Recognition of a Prochlorococcus thioredoxin family protein by a nanobody

A surface that mixes acidic, basic and nonpolar groups poses a problem of placement: a binder must cover the nonpolar groups, replace the water it strips from polar ones, and meet one charge without offending its neighbor. Here the surface belonged to a thioredoxin family protein from Prochlorococcus, possibly a single domain of it, and the binder was a nanobody. All structures and effects on binding were computational judgments of a predicted interface, not measurements.

Target sequence: MNSEVLILYSRKGCCLCQTLEKKLSRICLDNLNPSIELTIVDIDSKTVSLDIQMKYTNEVPVIVLDSTRLLKKIELPRVSPRLKEDMLLSWIQKNLNILYKKV

Starting nanobody: QVQLVESGGGLVQAGGSLRLACIASGRTSSLKMTAWFRQAPGKEREFVAAIDRSGGSTYYGESVKGRFTISRDNAKNTVYLQMNRLKPEDTAVYFCAAGKYRYNKYYEADSYQFWGQGTQVTVSS

Co-folded model of the target and the binder:
């Protein structure tokens, strides 16, 4: 019900996207506060609206917080796919702290 | 950290039924998707079915739609594949796969981080 989601917009053939996907799949998202789910969206899938595809076609990879608590979707800053898993996890936590503090 | 064990494979006559089970152990609370894939000799691995833990949504490959049913029992950390009206072309090694994340390309093997060893299903004519 109060499901908080990180969406990774991604694309096949995007090396930066693939690297980030792998790091996200390996880190322990259970350690985040608040608890958050990861959803990976390939923007070229037939289930993705044209609006989303056009918005991100030259921007992937992009991480978006889709928050039912904040009632909005918020793009996170771009992060290098080369960051180590521990740096990526802490970076995500920092952004979550900032976004939820503003509520 | 997650282990998947398939069971229920075997030899069955065409037209028969078989139920596969995928039993998960370890840190199973982090799993969001479970899927079945199959690979026949000399063929590419094929998506069979997937189930979303959170939403209860189910997905099927075209070749099995209407004949196979994926389901789960959260109390037993088990996902089932009920296979009805089996055909010789269903003969394959069936693999259970699980993912930590929802992914809109649930039909791709690369979407899944954990894999079982596979169980043989043989359908005789």
């Amino acid at each position: 019900m109060n499901s908080e989601v990180l969406i990774l917009y991604s694309r096949k053939g995007c090396c930066l996207c693939q690297t980030l996907e792998k790091k996200l799949s390996r880190i322990c998202l259970d350690n985040l506060n608040p608890s958050i789910e990861l959803t990976i969206v390939d923007i070229d899938s037939k289930t993705v609206s044209l609006d989303i595809q056009m918005k991100y076609t030259n921007e992937v990879p992009v991480i978006v917080l889709d928050s039912t608590r904040l009632l909005k979707k918020i793009e996170l800053p771009r992060v290098s796919p080369r960051l180590k898993e521990d740096m990526l996890l802490s970076w995500i936590q920092k952004n979550l702290n900032i976004l939820y503090k503003k509520v | 950290q997650v282990q998947l064990v398939e069971s229920g494979g075997g030899l069955v006559q065409a037209g028969g039924s078989l139920r596969l089970a995928c039993i998960a152990s370890g840190r199973t609370s982090s799993l969001k998707m479970t899927a079945w894939f199959r690979q026949a000799p000399g063929k590419e691995r094929e998506f069979v079915a997937a189930i979303d833990r959170s939403g209860g949504s189910t997905y099927y490959g075209e070749s099995v739609k209407g004949r196979f049913t994926i389901s789960r029992d959260n109390a037993k950390n088990t996902v089932y594949l009920q296979m009805n009206r089996l055909k010789p072309e269903d003969t394959a090694v069936y693999f259970c796969a699980a993912g930590k994340y929802r992914y809109n390309k649930y039909y791709e093997a690369d979407s899944y981080q954990f894999w079982g060893q596979g169980t043989q299903v043989t359908v005789s004519s």

Each variant was compared with the template, the best design up to that point, and its mutations were discarded unless it became the new template. Numbering ran sequentially along each chain rather than by an antibody scheme, with nanobody positions 99 to 110 lying in the CDR3 loop. The first template had no reliably predicted placement on the target.

Variant 1. K105D reversed a charge in CDR3, and the modelled interface deteriorated. Neither template nor variant docked convincingly, so no contact could account for the difference.

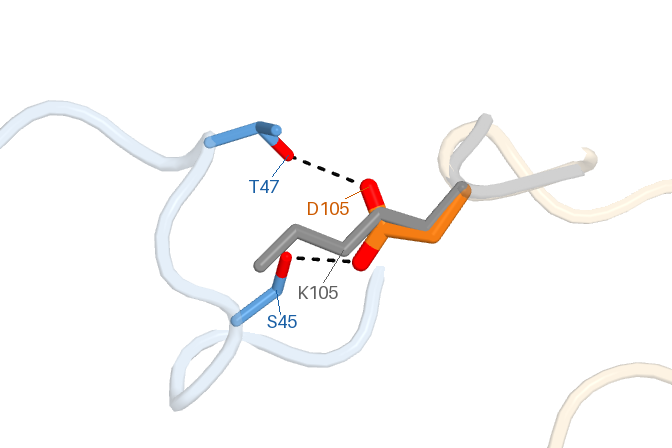
K105D near target Ser45 and Thr47, with the old binder laid onto the new pose, the old side chain gray, the new one orange and target residues blue. The close-ups each come from a single predicted structure, whose polar contacts are dashed; the description keeps to bonds found in a majority of the models.

Variant 2. With Y101W, the modelled interface was essentially unchanged. Enlarging this aromatic side chain left the nanobody's placement as uncertain as before.

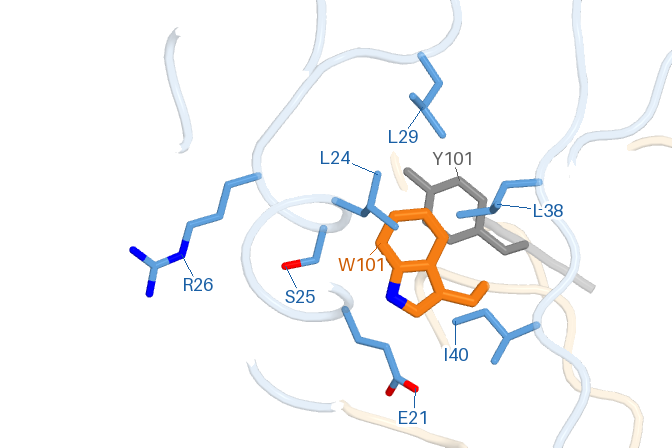
Y101W with target Leu24, Ser25, Leu38 and Ile40.

Variant 3. R53Y in CDR2, together with Y101I, improved the modelled interface and gave a new template. A defined pose emerged, with Ile101 against Leu24, Ser25 and Ile40 of the target, while Tyr53 made no consistent contact. A compact hydrocarbon plausibly suited this patch between helix and strand better than an aromatic ring, although the mutations were not tested separately.

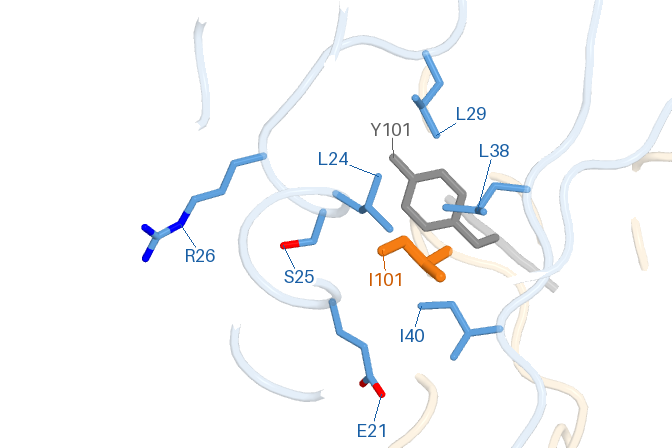
Y101I with target Leu24, Ser25 and Ile40.

Variant 4. R102P and Y103R made the modelled interface deteriorate sharply, leaving no dependable pose. Arg102 had formed a salt bridge with target Glu37, lain against Thr39, and hydrogen-bonded to the backbone of Leu38 and, through its own backbone, to that of Ile40. Proline has neither a charge nor an amide hydrogen, but the accompanying loss of Tyr103 from target Ile40 could also have been responsible.

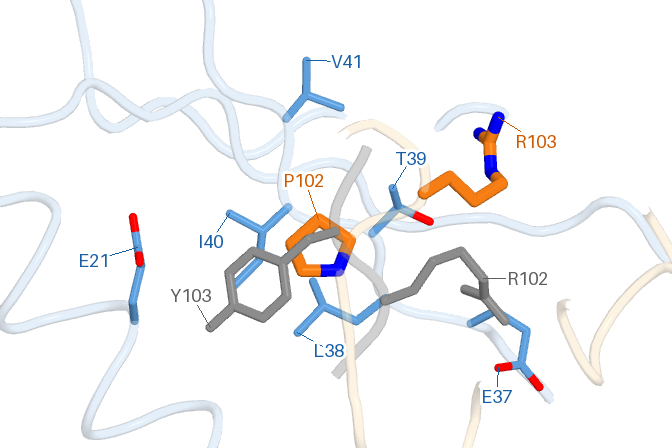
R102P and Y103R laid onto the earlier pose, with target Glu37, Leu38, Thr39 and Ile40.

Variant 5. Under Y103R alone, the modelled interface again deteriorated greatly. The tyrosine had rested on target Ile40, and with arginine there the placement became uncertain. In this template, the exchange was damaging even without the proline.

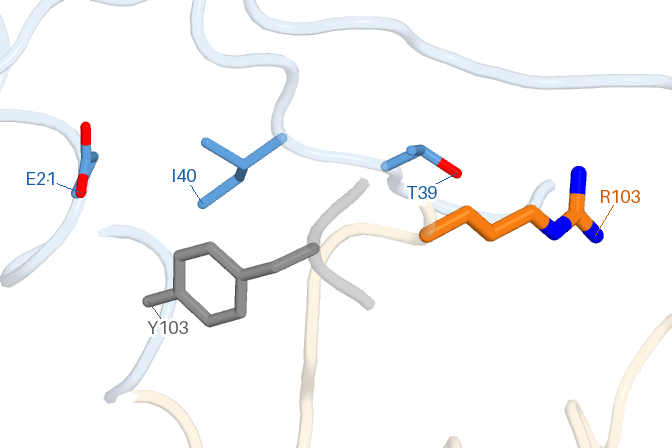
Y103R laid onto the earlier pose, with target Glu21, Thr39 and Ile40.

Variant 6. K105D was tried again, and this time the modelled interface improved, so Asp105 entered the template. Lys105 had paired with target Asp42 but lain close to the like-charged Lys12. Aspartate hydrogen-bonded to target Ser45 and Thr47, at the price of sitting near Asp42. Binder Asn104 also lost its bond to the Asp42 backbone, and binder Glu108 its salt bridge with Lys12. The new bonds and the relief of repulsion from Lys12 apparently outweighed these costs, now that the loop had a defined seat.

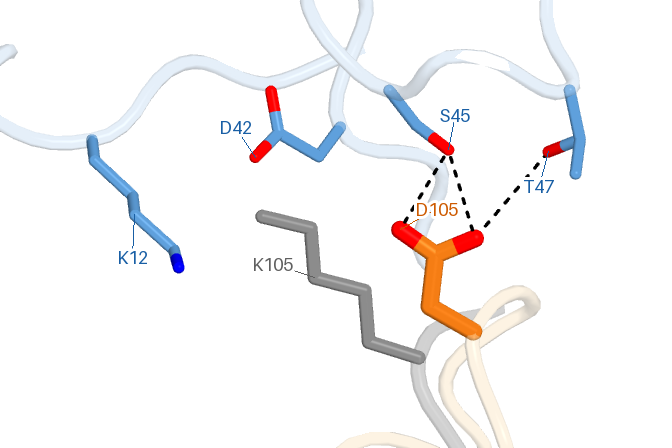
K105D with target Lys12, Asp42, Ser45 and Thr47.

Variant 7. Y103G caused a large deterioration in the modelled interface. Tyr103 had been hydrogen-bonding to target Glu21 while covering Ile40. Glycine could do neither and may also have loosened the loop, which no longer had a clear placement.

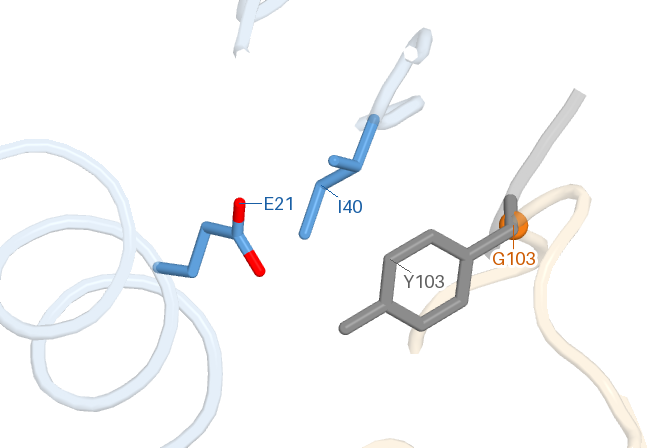
Y103G with target Glu21 and Ile40.

Variant 8. The conservative R102K improved the modelled interface and was carried forward. Lysine preserved the contacts with target Glu37, Thr39 and the Ile40 backbone, but gave up the hydrogen bond to Leu38. Binder Asp52 also came near the like-charged Glu37. These contacts did not explain the gain.

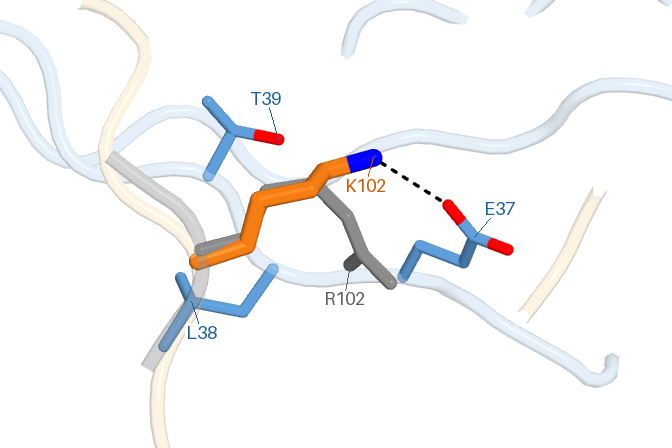
R102K with target Glu37, Leu38 and Thr39.

Variant 9. When Y103I was combined with D110R, the modelled interface deteriorated severely and no trustworthy pose remained. Isoleucine could not reproduce the tyrosine's hydrogen bond to target Glu21, and arginine put a positive charge where Asp110 had paired with target Lys12. Either change might have sufficed.

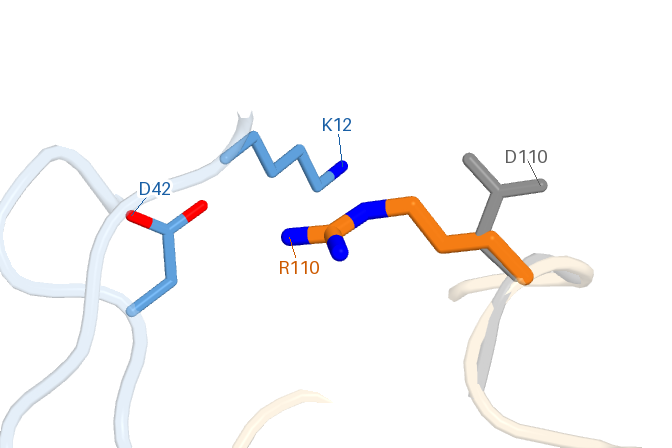
D110R laid onto the earlier pose, with target Lys12 and Asp42.

Variant 10. Y103R, made in the current template, improved the modelled interface and was retained. Arginine still lay on target Ile40 and replaced the hydrogen bond to Glu21 with a salt bridge, though it approached Lys12. Binder Asp105 now paired with Lys12 and released Ser45, Lys100 bonded to the backbone of target Ser25, and Asn104 regained the Asp42 backbone. A salt bridge between binder Lys32 and target Asp30 was lost. Since variant 5, the template had acquired K105D and R102K, and the acid at 105 plausibly made room electrostatically for a cation at 103.

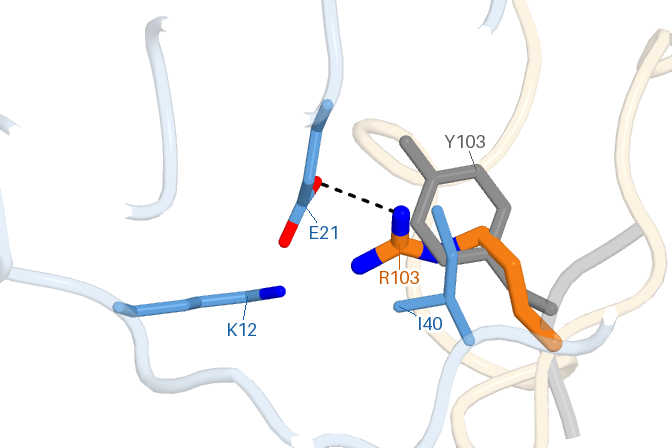
Y103R with target Lys12, Glu21 and Ile40.

Variant 11. With K100Y and I101D, the modelled interface deteriorated markedly. Tyr100 lost the lysine's bond to the backbone of target Ser25. Asp101 hydrogen-bonded to Ser25 and still touched Ile40, but abandoned the isoleucine's contacts with Leu24 and Leu38. A carboxylate was probably costly in so nonpolar a patch, and a renewed salt bridge from binder Asp110 to target Lys12 did not offset the combined losses.

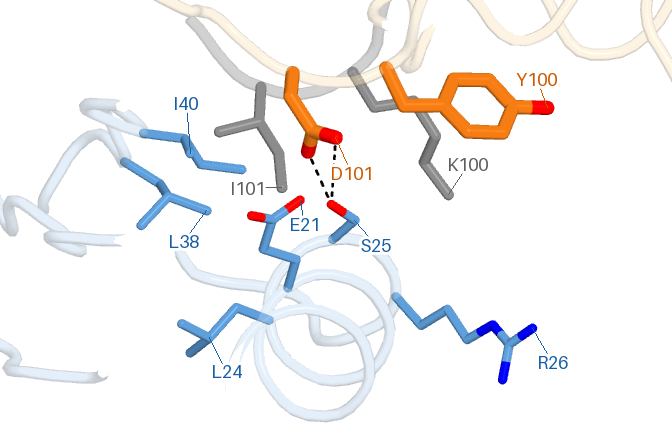
I101D and K100Y with target Leu24, Ser25, Leu38 and Ile40.

Variant 12. N104S brought a steep deterioration of the modelled interface. Asn104 had paired its backbone with that of target Ile40, leaned on Val41, and hydrogen-bonded to Thr47 and the Asp42 backbone. With the shorter serine, this template could not be placed with any certainty.

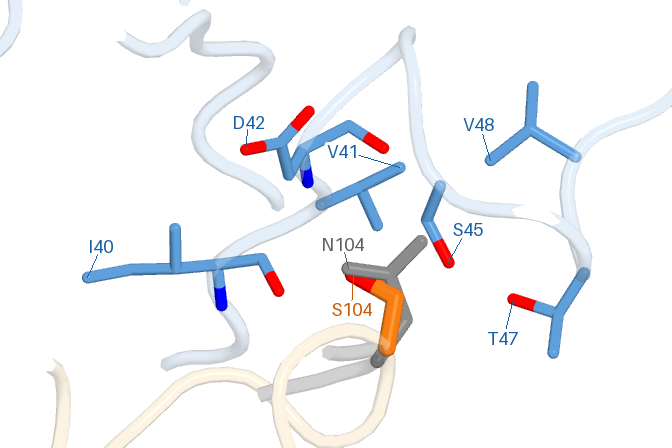
N104S laid onto the earlier pose, with target Ile40, Val41, Asp42 and Thr47.

Variant 13. Pairing S30I in CDR1 with N104S also made the modelled interface deteriorate greatly. Binder Ser30 had made no lasting contact with the target, and isoleucine there did not restore the pose lost with N104S alone.

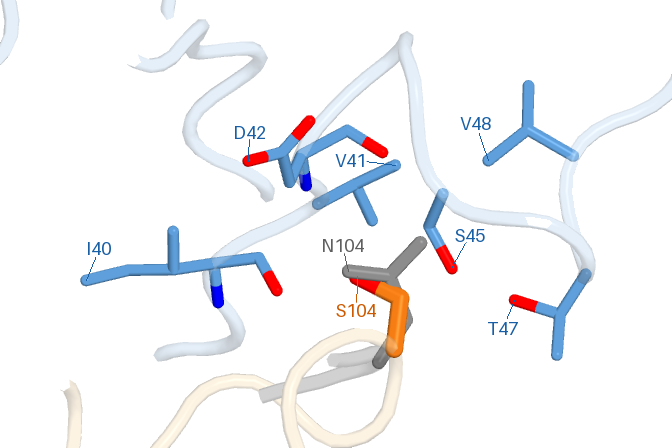
N104S in the double mutant, laid onto the earlier pose, with target Ile40, Val41, Asp42 and Thr47.

Variant 14. D105E added a single methylene, and the modelled interface deteriorated sharply. Asp105 had formed a salt bridge with target Lys12 while pressed against the like-charged Asp42. Glutamate kept the charge but yielded no reliable pose, suggesting that the acid's reach mattered between these opposite charges.

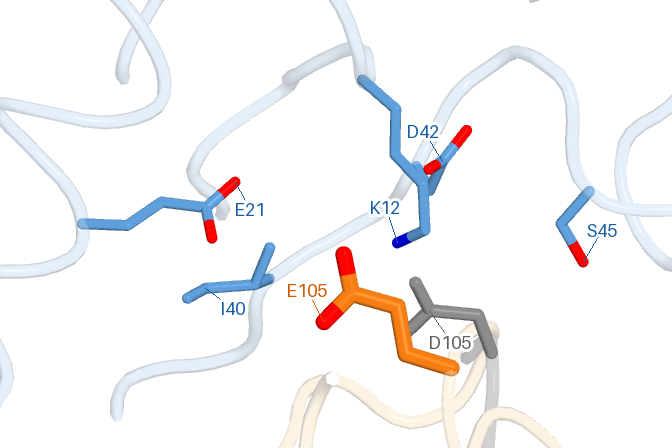
D105E laid onto the earlier pose, with target Lys12, Asp42 and Ser45.

Variant 15. G99A together with N104S improved the modelled interface, and both joined the template. Ser104 kept the asparagine's contacts with target Ile40, Val41 and Asp42, bonded to Thr47 through backbone, and added a hydrogen bond to Ser45. Binder Tyr107 lost its own bond to Ser45, while Tyr106 settled against Thr47. Only Ala99 distinguished this variant from variant 12, yet it made no steady contact with the target. It may have acted by restricting the loop to a shape in which serine fitted.

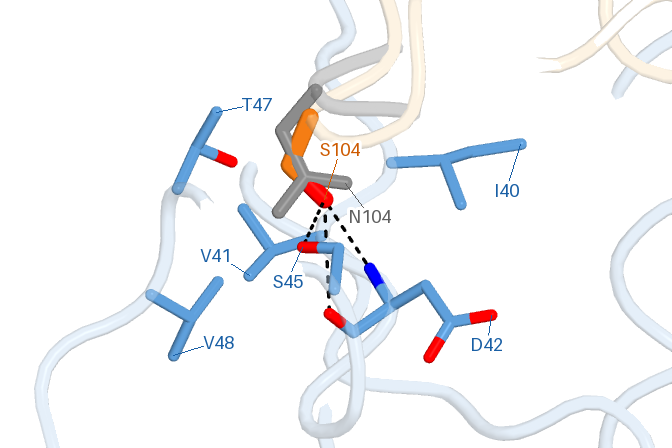
N104S with target Ile40, Val41, Asp42, Ser45 and Thr47.

Variant 16. The modelled interface deteriorated greatly with S104T and D105G. Threonine kept most of the serine's contacts and reached target Val48, but lost the bond to Ser45. Gly105 merely grazed Ser45, giving up the aspartate's contacts with Lys12 and Asp42. Binder Glu108 took over the salt bridge to Lys12 and Tyr107 the bond to Ser45, but these substitutes evidently did not make up for the two mutations.

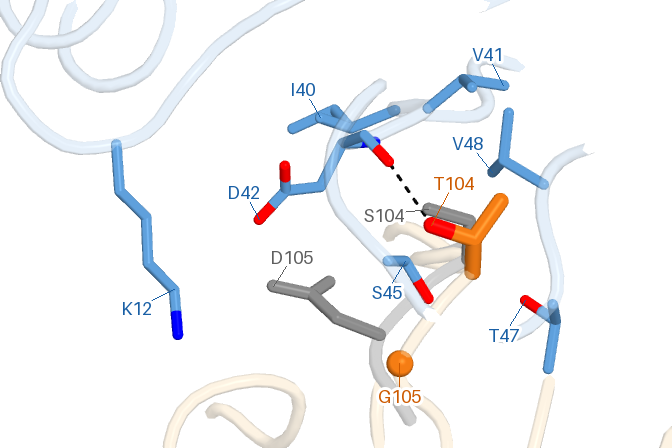
S104T and D105G with target Lys12, Asp42, Ser45 and Val48.

Variant 17. Y106H and Y107S led to a large deterioration in the modelled interface. Tyr106 had covered target Thr47, while Tyr107 had lain over Ser45 and Lys46 and bonded to the Lys46 backbone. Neither smaller replacement held a contact, and binder Ser104 lost its bond to Ser45. Binder Lys102 traded its contact with target Thr39 for a salt bridge with Glu37, apparently poor compensation for uncovering the target loop.

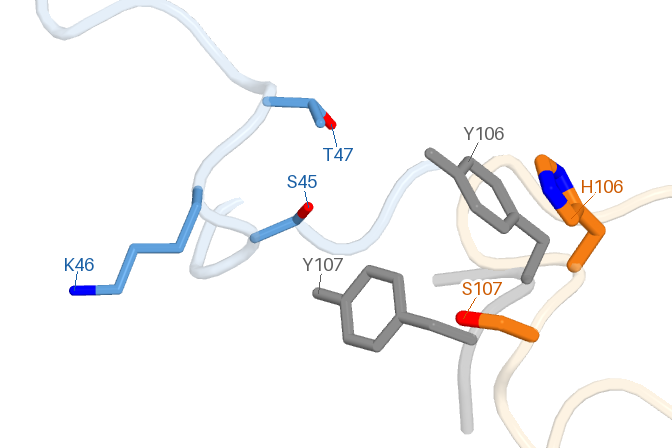
Y107S and Y106H with target Ser45, Lys46 and Thr47.

Variant 18. After D105Y and Y107N, the modelled interface deteriorated severely and the pose shifted. Tyr105 lay against target Lys12, Asp42 and Ser45 and hydrogen-bonded to Asp42, but could form no salt bridge. Asn107 kept none of the tyrosine's hold on Ser45 and Lys46. Binder Lys102 and Ser104 also slipped off target Thr39 and Val41, respectively, so the disturbance extended along the strand.

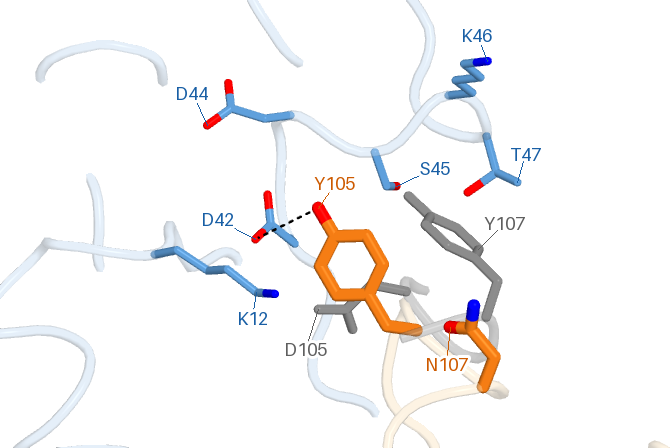
D105Y and Y107N with target Lys12, Asp42, Ser45 and Lys46.

Variant 19. I101Y and S104I made the modelled interface deteriorate drastically, with no credible pose left. Tyrosine returned a bulky ring to the place where Ile101 had fitted against target Ser25, Leu38 and Ile40. Isoleucine at 104 removed the hydroxyl from a position hydrogen-bonded to target Ser45. Both were plausible liabilities, but their shares could not be separated.

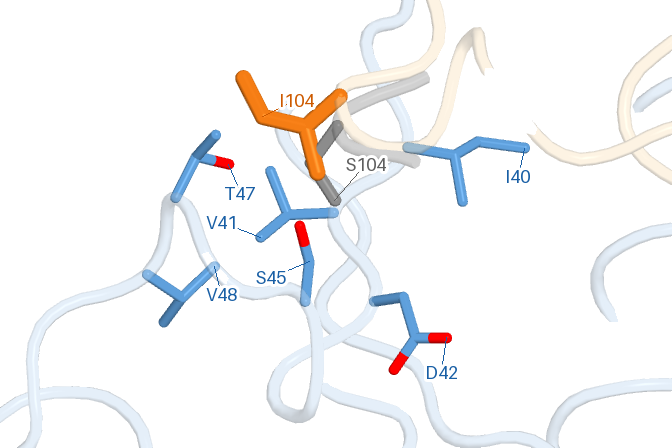
S104I with target Ile40, Val41, Asp42, Ser45 and Thr47.

The best design overall was variant 15, which carried R53Y, G99A, Y101I, R102K, Y103R, N104S and K105D. Its modelled interface was confidently predicted and greatly improved over the start.

Final nanobody: QVQLVESGGGLVQAGGSLRLACIASGRTSSLKMTAWFRQAPGKEREFVAAIDYSGGSTYYGESVKGRFTISRDNAKNTVYLQMNRLKPEDTAVYFCAAAKIKRSDYYEADSYQFWGQGTQVTVSS

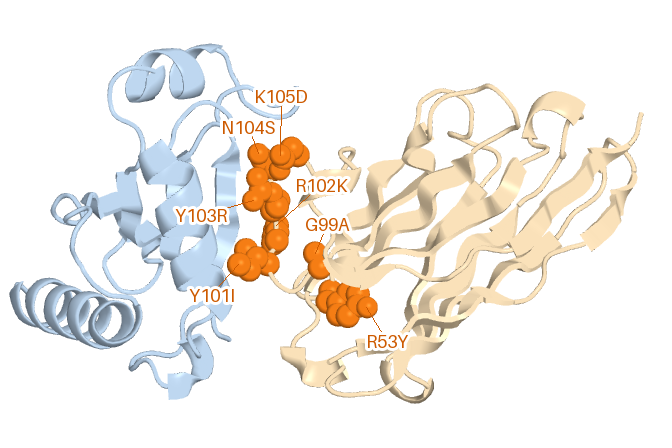
The final complex, with the target pale blue, the binder pale orange and side chains that differ from the start as orange spheres.

The predictions favored a CDR3 laid along the target strand from Thr39 to Asp42, with the backbones of binder positions 102 and 104 bonded to that of target Ile40. They favored a compact nonpolar residue at 101 against target Ser25, Leu38 and Ile40, lysine at 102 over Thr39, arginine at 103 facing Glu21, and a short acid at 105 paired with Lys12. Position 104 suited a small hydrogen-bonding residue, with serine succeeding only alongside Ala99. Tyrosines at 106 and 107 covered the target loop from Ser45 to Thr47, and Ser54 in CDR2 added a hydrogen bond to target Glu37.

The predictions disfavored glycine at 103 and a longer acid at 105. On the weaker evidence of paired mutations, they also disfavored a charge or ring at 101, proline at 102, branching at 104, an uncharged residue at 105 and smaller residues at 106 and 107. These preferences depended on one another, since K105D, Y103R and N104S each appeared in both deteriorated and improved models, according to the sequence around them.